A glutamate in a loop, just past the end of a helix, stood out at the edge of an otherwise largely hydrophobic site. The target was an EF hand domain-containing protein from Hexamita inflata, and the binder a nanobody, numbered here sequentially along its chain. All structures and effects on binding were computed, and none was measured.

Target sequence: MKFIKPDVDKCRQAFEAIDTDKSGTLDIKELITAFAKMGINLTHQEFLVYLSLVDQNGDAQMNFEEFRHFMYILQNASLKDKAKIIFLSTDSDCSGTIDKKELARLFKKLELNISEQKIGELVESAADQKDGTLSYEMFQALVKKISE

Starting nanobody, the first parent sequence: QVQLVESGGGLVQAGGSLRLACIASGRTFSNYKMAWFRQAPGKEREFVAAIGPRGKTTYYGESVKGRFTISRDNAKNTVYLQMNRLKPEDTAVYFCAATKDFLAFVLDEDDYDFWGQGTQVTVSS

Backbone model:
Amino acid sequence: MKFIKPDVDKCRQAFEAIDTDKSGTLDIKELITAFAKMGINLTHQEFLVYLSLVDQNGDAQMNFEEFRHFMYILQNASLKDKAKIIFLSTDSDCSGTIDKKELARLFKKLELNISEQKIGELVESAADQKDGTLSYEMFQALVKKISE
Amino acid sequence: QVQLVESGGGLVQAGGSLRLACIASGRTFSNYKMAWFRQAPGKEREFVAAIGPRGKTTYYGESVKGRFTISRDNAKNTVYLQMNRLKPEDTAVYFCAATKDFLAFVLDEDDYDFWGQGTQVTVSS
């Protein structure tokens, strides 16, 4: 599966339009207001979930890179598709694949009892690409196996 | 299957502290993400805090960050919420919730399978 990569210029134009005080960050109130004007109907709870997925420093603000990541997630999945949302949130550079380090960080965050050695073995056995990255389909299969 | 019972609620003056506990009955408590939600009269239920199954990752709602601390003791099948510097707006019924779905969004109340009955916290000015 290929994901829509966010257009950097369009994302910057949208970001700057919302960031009217030029603070360099967007709060949830600014985002809700701007998206309502654009006809995008996300609830406050949905915005909080998206913010929690991209807000790396926990300050309840989005800088441009977090905003671009948010748009990547929004364009490619609904919050009802949890496995896809988790994959897209882990893919912070919007490349369409996740690597061993990203997967290890995710599994630590989820507190899965899987060693770094075992994570490496899972990535090697699942990866189709020479660089040892996982596509969404391979990630989805891995999650299904862990859930069994 | 888990049953959850909250305790520790009560009346406290603003600026004070309370410690809530949620005792889980049933097996495999250490496999559950645990959370606290709260609901004030006339308002929707609001996420307060969550903690991973092994207690290594914690999450806080913005309105409580820095004042509340979630912790767990898996040997006692108990999750705690230490509430400091309480404000009148913290007045609510506080609910303990649990899920073993590791993909669950900790902020989304619909992702939790088991709920306690709630304990009332009242903060007077």

## Candidate 1

P53N, L103W and D111W changed a CDR2 proline resting against the target's Glu111, a CDR3 leucine touching its Ala83, and a CDR3 aspartate salt-bridged to its Lys82. The model expected binding to fall, and the parent sequence stayed. The candidate could not be placed reliably, so its contacts were unknown. Crowding by two tryptophans and loss of the charge pair were plausible causes.

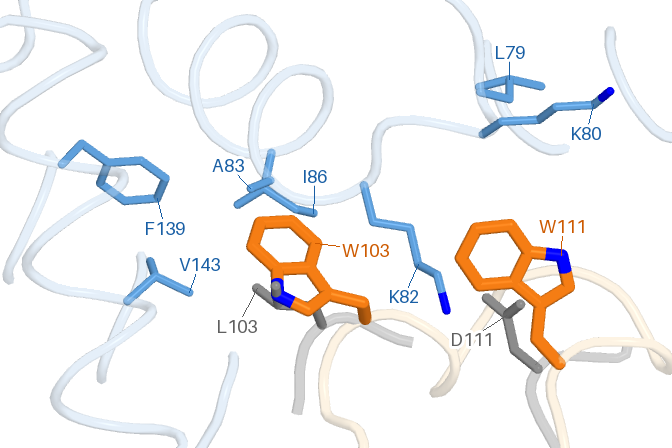
L103W and D111W laid onto the parent's pose near target Lys82, Ala83 and Ile86, with old side chains gray, new ones orange and target residues blue. Throughout, dashed lines are the polar contacts of just the one model drawn; the text goes by what most predictions agree on, which may be fewer bonds.

## Candidate 2

G52L altered a CDR2 glycine that only grazed target Glu111. In CDR3, L107F replaced a leucine lying against target Leu48 and Ser52, and D108F an aspartate that brushed target Gln45. The candidate was predicted to outperform the parent sequence, and all three mutations were carried forward.

Leu52 now leaned on Glu111. Phe107 kept a backbone hydrogen bond to Gln45 and added Val49, while Phe108 covered Gln45, Glu46 and Val49. The rings probably buried more of this helix, and removing an aspartate near Glu46 may have eased repulsion. CDR1 also gained hydrogen bonds to target Asn113.

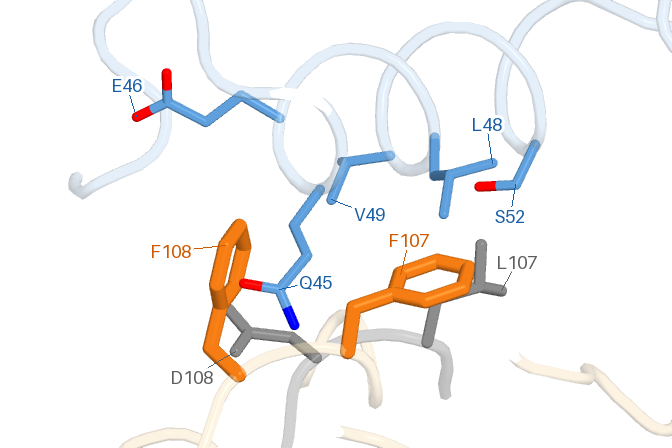
L107F and D108F beside target Gln45, Glu46, Leu48, Val49 and Ser52.

## Candidate 3

N31D changed a CDR1 asparagine hydrogen-bonded to target Asn113. R54K shortened a CDR2 arginine that held target Glu111 and bonded to the backbone of Leu112 and Ile114, and Y112L replaced a CDR3 tyrosine with no lasting contact. The computed binding call was a gain, making this the parent sequence.

Asp31 kept the bond to Asn113, and the binder's Ser30 added one through its backbone. Lys54 held Glu111 but gave up the other bonds, and the binder's Asp101 lost a salt bridge to Lys82. The contacts did not clearly explain the gain.

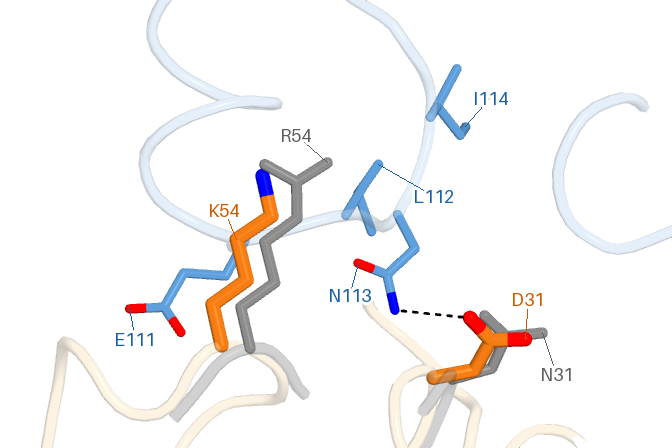
R54K and N31D along the target stretch from Glu111 to Ile114.

## Candidate 4

T57K replaced a CDR2 threonine that bonded to target Glu111 through both backbone and side chain. F105L shrank a CDR3 ring nestled among target Val49, Leu53, Lys82, Ile85 and Ile86, and F107Y added a hydroxyl to the ring against Leu48, Val49 and Ser52. The model expected weaker binding, so none was kept.

Lys57 retained only the backbone bond, Leu105 reached only Lys82 and Ile85, and Tyr107 touched just Gln45 and Val49. Leucine probably underfilled the hydrophobic pocket, although any of these losses could have mattered.

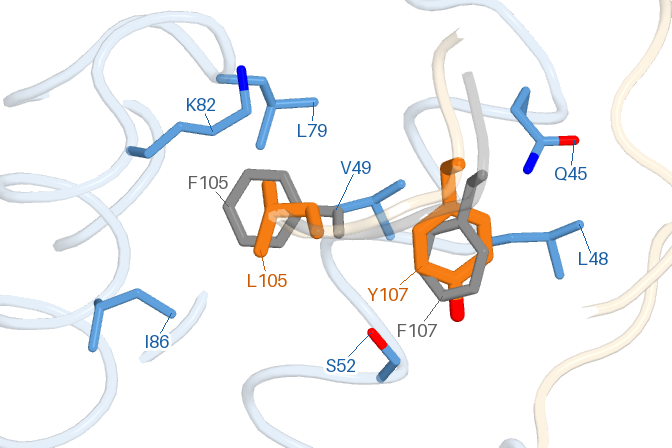
F105L and F107Y among target Gln45, Leu48, Val49, Lys82 and Ile86.

## Candidate 5

L52G and F108D restored two starting residues, removing a leucine against target Leu110 and Glu111 and the ring over Gln45, Glu46 and Val49. K56L changed a CDR2 lysine that also held Glu111. The parent sequence was predicted to remain by far the better binder.

Gly52 and Asp108 hardly reached the target, whereas Leu56 preserved the lysine's contacts, though not its charge. This suggested that one or both reverted positions had contributed to the gain in candidate 2.

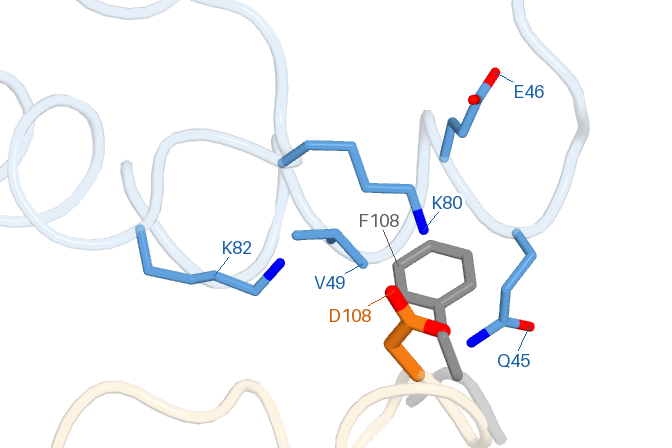
F108D near target Gln45, Glu46, Val49 and Lys82.

## Candidate 6

K33R in CDR1, with E109P and D110E in CDR3, changed three residues that had no persistent contact with the target. The predicted binding call was a loss, and the parent sequence stood.

Arg33 gained a hydrogen bond to the backbone of target Leu110, but the binder's Phe105 slipped off Ile86 and Ser30 lost its backbone bond to Asn113. Pro109 and Glu110 made no steady contacts. The proline may have distorted CDR3 from a distance.

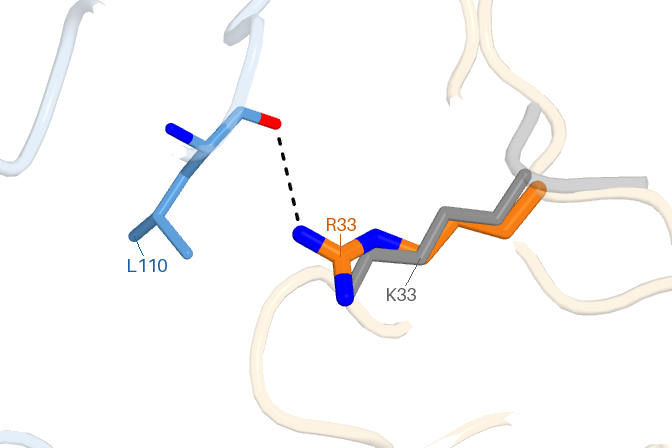
K33R beside target Leu110.

## Candidate 7

A104G trimmed a CDR3 alanine without a regular target partner. F105Y added a hydroxyl in the pocket lined by target Leu53, Ile85 and Ile86, and F108N removed the ring over Gln45, Glu46 and Val49. The model expected binding to drop, and the mutations were discarded.

Tyr105 bonded to the backbone of target Leu79 but left Leu53 and both isoleucines, and Asn108 held no contact. A new hydrogen bond apparently could not repay the lost hydrophobic burial, and glycine may also have loosened the loop.

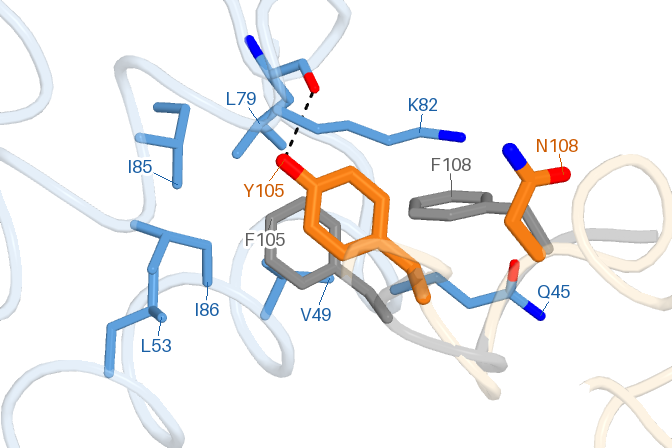
F105Y and F108N with target Gln45, Val49, Leu53, Leu79 and Ile86.

## Candidate 8

D31N reverted the aspartate bonded to target Asn113, K54L replaced a lysine against target Glu111, and A104P changed the same non-contacting alanine. The parent sequence was predicted to bind far better and was retained.

Asn31 only skimmed Asn113, and Ser30 lost its backbone bond there. Leu54 kept the lysine's contacts, so the visible changes seemed small for such a fall. Lost positive charge near Glu111, or proline strain in CDR3, may have contributed.

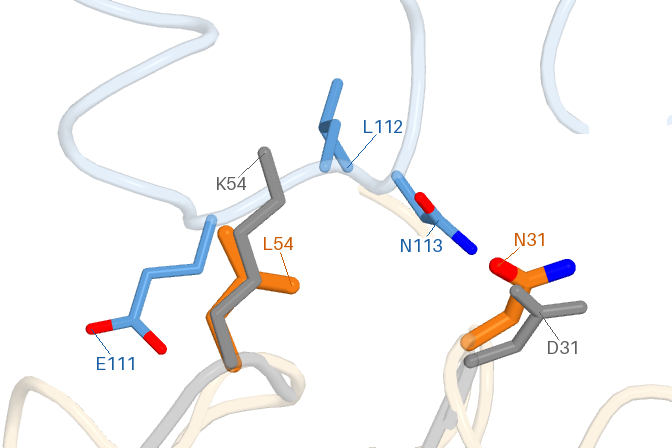
K54L and D31N beside target Glu111, Leu112 and Asn113.

## Candidate 9

L52P changed the leucine against target Leu110 and Glu111, F105E put an acid in place of the pocket phenylalanine, and D111Y removed the partner of target Lys82. The computed binding call was a large loss, leaving the parent sequence in place.

No dependable pose emerged. Burying a carboxylate among hydrophobic side chains is costly and was one likely cause, alongside the missing charge pair and a proline in CDR2.

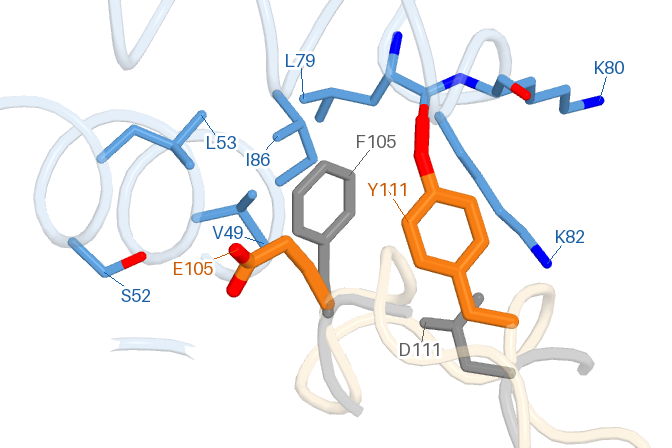
F105E and D111Y near target Val49, Leu53, Lys82 and Ile86.

## Candidate 10

T57N changed the threonine hydrogen-bonded to target Glu111, while T28G in CDR1 and D110E in CDR3 altered residues lacking stable contacts. The model expected binding to rise, and this became the parent sequence.

Asn57 kept both kinds of bond to Glu111 and reached the backbone of target Lys109, as Thr57 had in the starting design. Its amide may have suited this polar edge, but Gly28 and Glu110, though still without contacts, could not be ruled out as contributors.

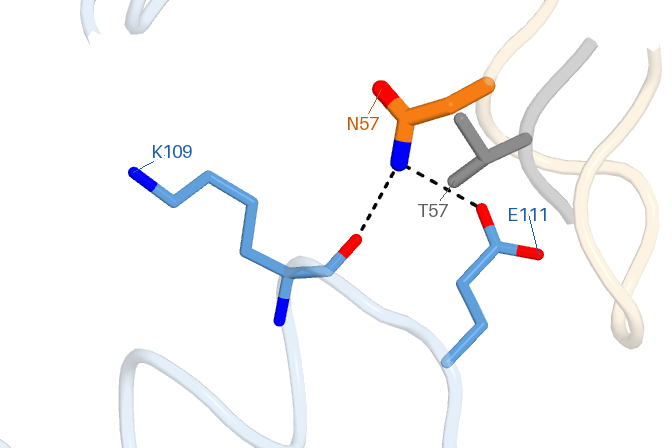
T57N with target Lys109 and Glu111.

## Candidate 11

S30L changed the serine whose backbone bonded to target Asn113. F102K replaced a CDR3 ring set among the target's Phe107, Leu110, Leu112 and Val143, and F107W enlarged the binder's ring on Gln45, Leu48, Val49 and Ser52. The parent sequence was predicted to stay far ahead as a binder, and was kept.

Leu30 lost its hold, Lys102 touched only Leu112, and Trp107 only Val49. The hydrophobic cluster probably excluded a charge, and tryptophan seemed too bulky to sit as phenylalanine had.

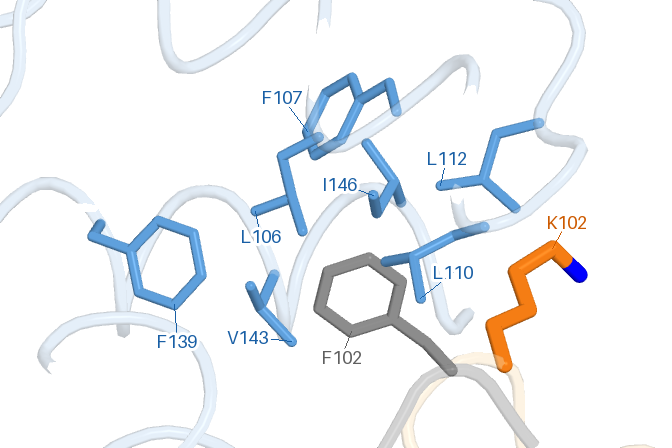
F102K among the target's Phe107, Leu110, Leu112 and Val143.

## Candidate 12

K54L again replaced the lysine at target Glu111, Y59D changed a CDR2 tyrosine resting on target Ser52, and F105K altered the ring touching Val49, Leu53, Lys82 and Ile86. The predicted binding call was a steep loss, so nothing was carried forward.

Leu54 held its contacts, Asp59 scarcely met Ser52, and Lys105 kept only Leu53. The binder's Asp101 regained its salt bridge, evidently to little avail. A positive charge probably suited neither the greasy pocket nor neighboring Lys82.

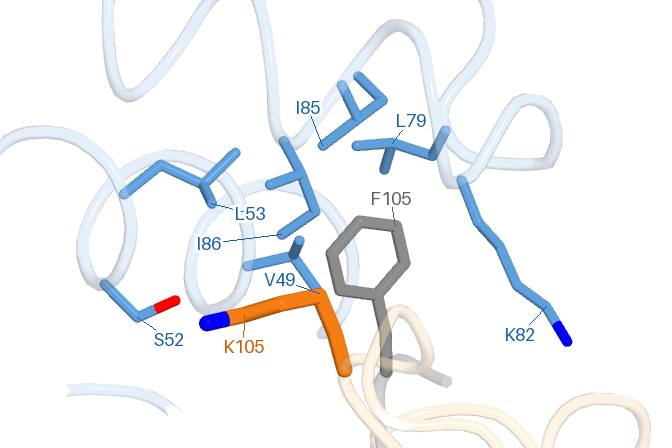
F105K among target Val49, Leu53, Lys82, Ile85 and Ile86.

## Candidate 13

S30K and K54N changed residues bonded to target Asn113 and Glu111, respectively, and F105W enlarged the pocket ring. The model expected binding to fall sharply, and the parent sequence remained.

Trp105 kept the pocket contacts, added Ile85 and bonded to the backbone of Leu79. However, Lys30 nearly left Asn113, and although Asn54 bonded to Glu111, the binder's Gly55 and Lys56 each lost a contact with it. The loosened grip on this target loop may have outweighed a well-filled pocket.

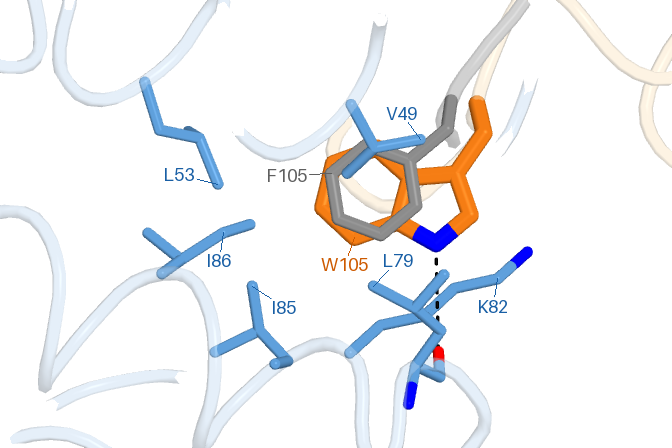
F105W with target Val49, Leu53, Leu79, Lys82, Ile85 and Ile86.

## Candidate 14

K54D reversed a charge beside target Glu111, F107E replaced the ring on Leu48 and Val49, and D111S removed the salt bridge to Lys82. The parent sequence was predicted to be much the stronger binder, and stayed.

The model found no trustworthy placement. An acid facing an acid, a charge on a hydrophobic surface and a lost ion pair were all plausible liabilities.

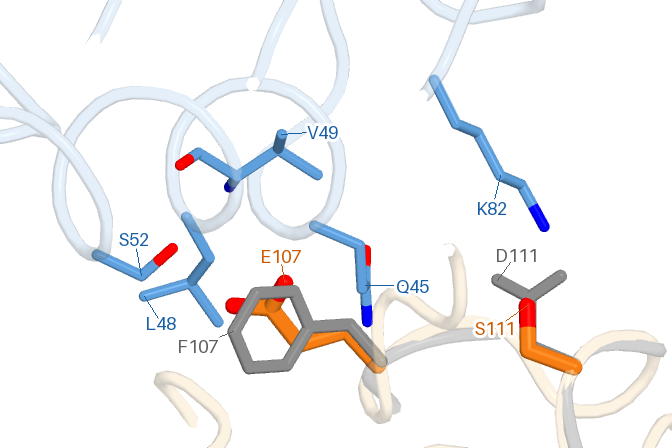
F107E and D111S laid onto the parent's pose near target Leu48, Val49 and Lys82.

## Candidate 15

D31H changed the aspartate bonded to target Asn113, P53K a proline in faint contact with Leu110 and Glu111, and K54G the lysine holding Glu111. The computed binding call was a large loss, and the mutations were dropped.

The pose was too uncertain to read. Removing a proline and adding a glycine may have left CDR2 too flexible to cradle Glu111.

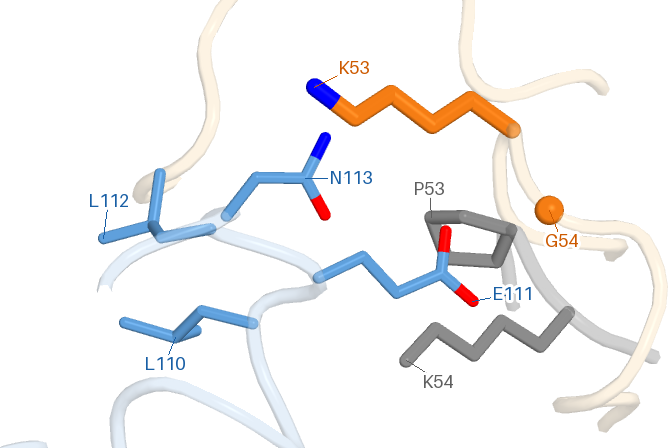
P53K and K54G beside target Leu110, Glu111, Leu112 and Asn113.

## The resulting design

Candidate 10 was the best overall, carrying T28G, N31D, G52L, R54K, T57N, L107F, D108F, D110E and Y112L. It was predicted to bind far better than the start, with moderate confidence in the modelled interface.

Final sequence: QVQLVESGGGLVQAGGSLRLACIASGRGFSDYKMAWFRQAPGKEREFVAAILPKGKNTYYGESVKGRFTISRDNAKNTVYLQMNRLKPEDTAVYFCAATKDFLAFVFFEEDLDFWGQGTQVTVSS

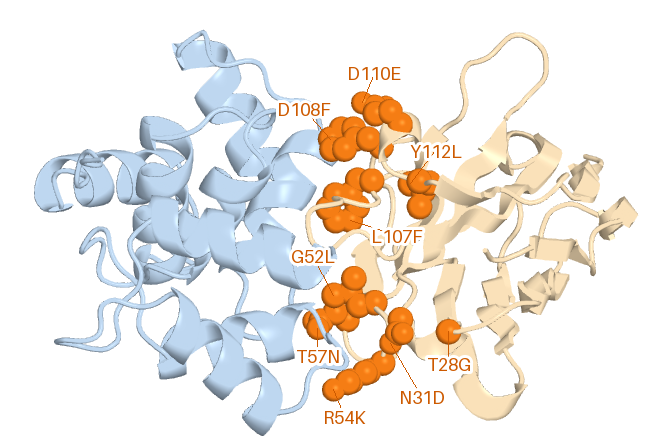
The final complex, with the target pale blue, the binder pale orange and side chains that differ from the start as orange spheres.

Because mutations came in threes, the preference at any one position remained an inference. The predictions favored a hydrophobic CDR3 with four phenylalanines: Phe102 against target Leu110, Leu112 and Val143, Phe105 between Val49, Leu53 and Ile86, and Phe107 and Phe108 along the helix from Gln45 to Ser52. The binder's Leu103 lay against Ala83 and Ile86, and its Asp111 paired with Lys82.

At the target's loop, they favored CDR2 wrapping Glu111 with backbone hydrogen bonds, a leucine at binder position 52, a positive side chain at 54 and a small polar one at 57. Ser30 and Asp31 of CDR1 held target Asn113.

The changes to avoid, on these predictions, were charges in place of the phenylalanines, loss of the positive charge at binder position 54 and removal of Asp111. Even tyrosine or tryptophan in place of a phenylalanine appeared only in candidates predicted to bind less well.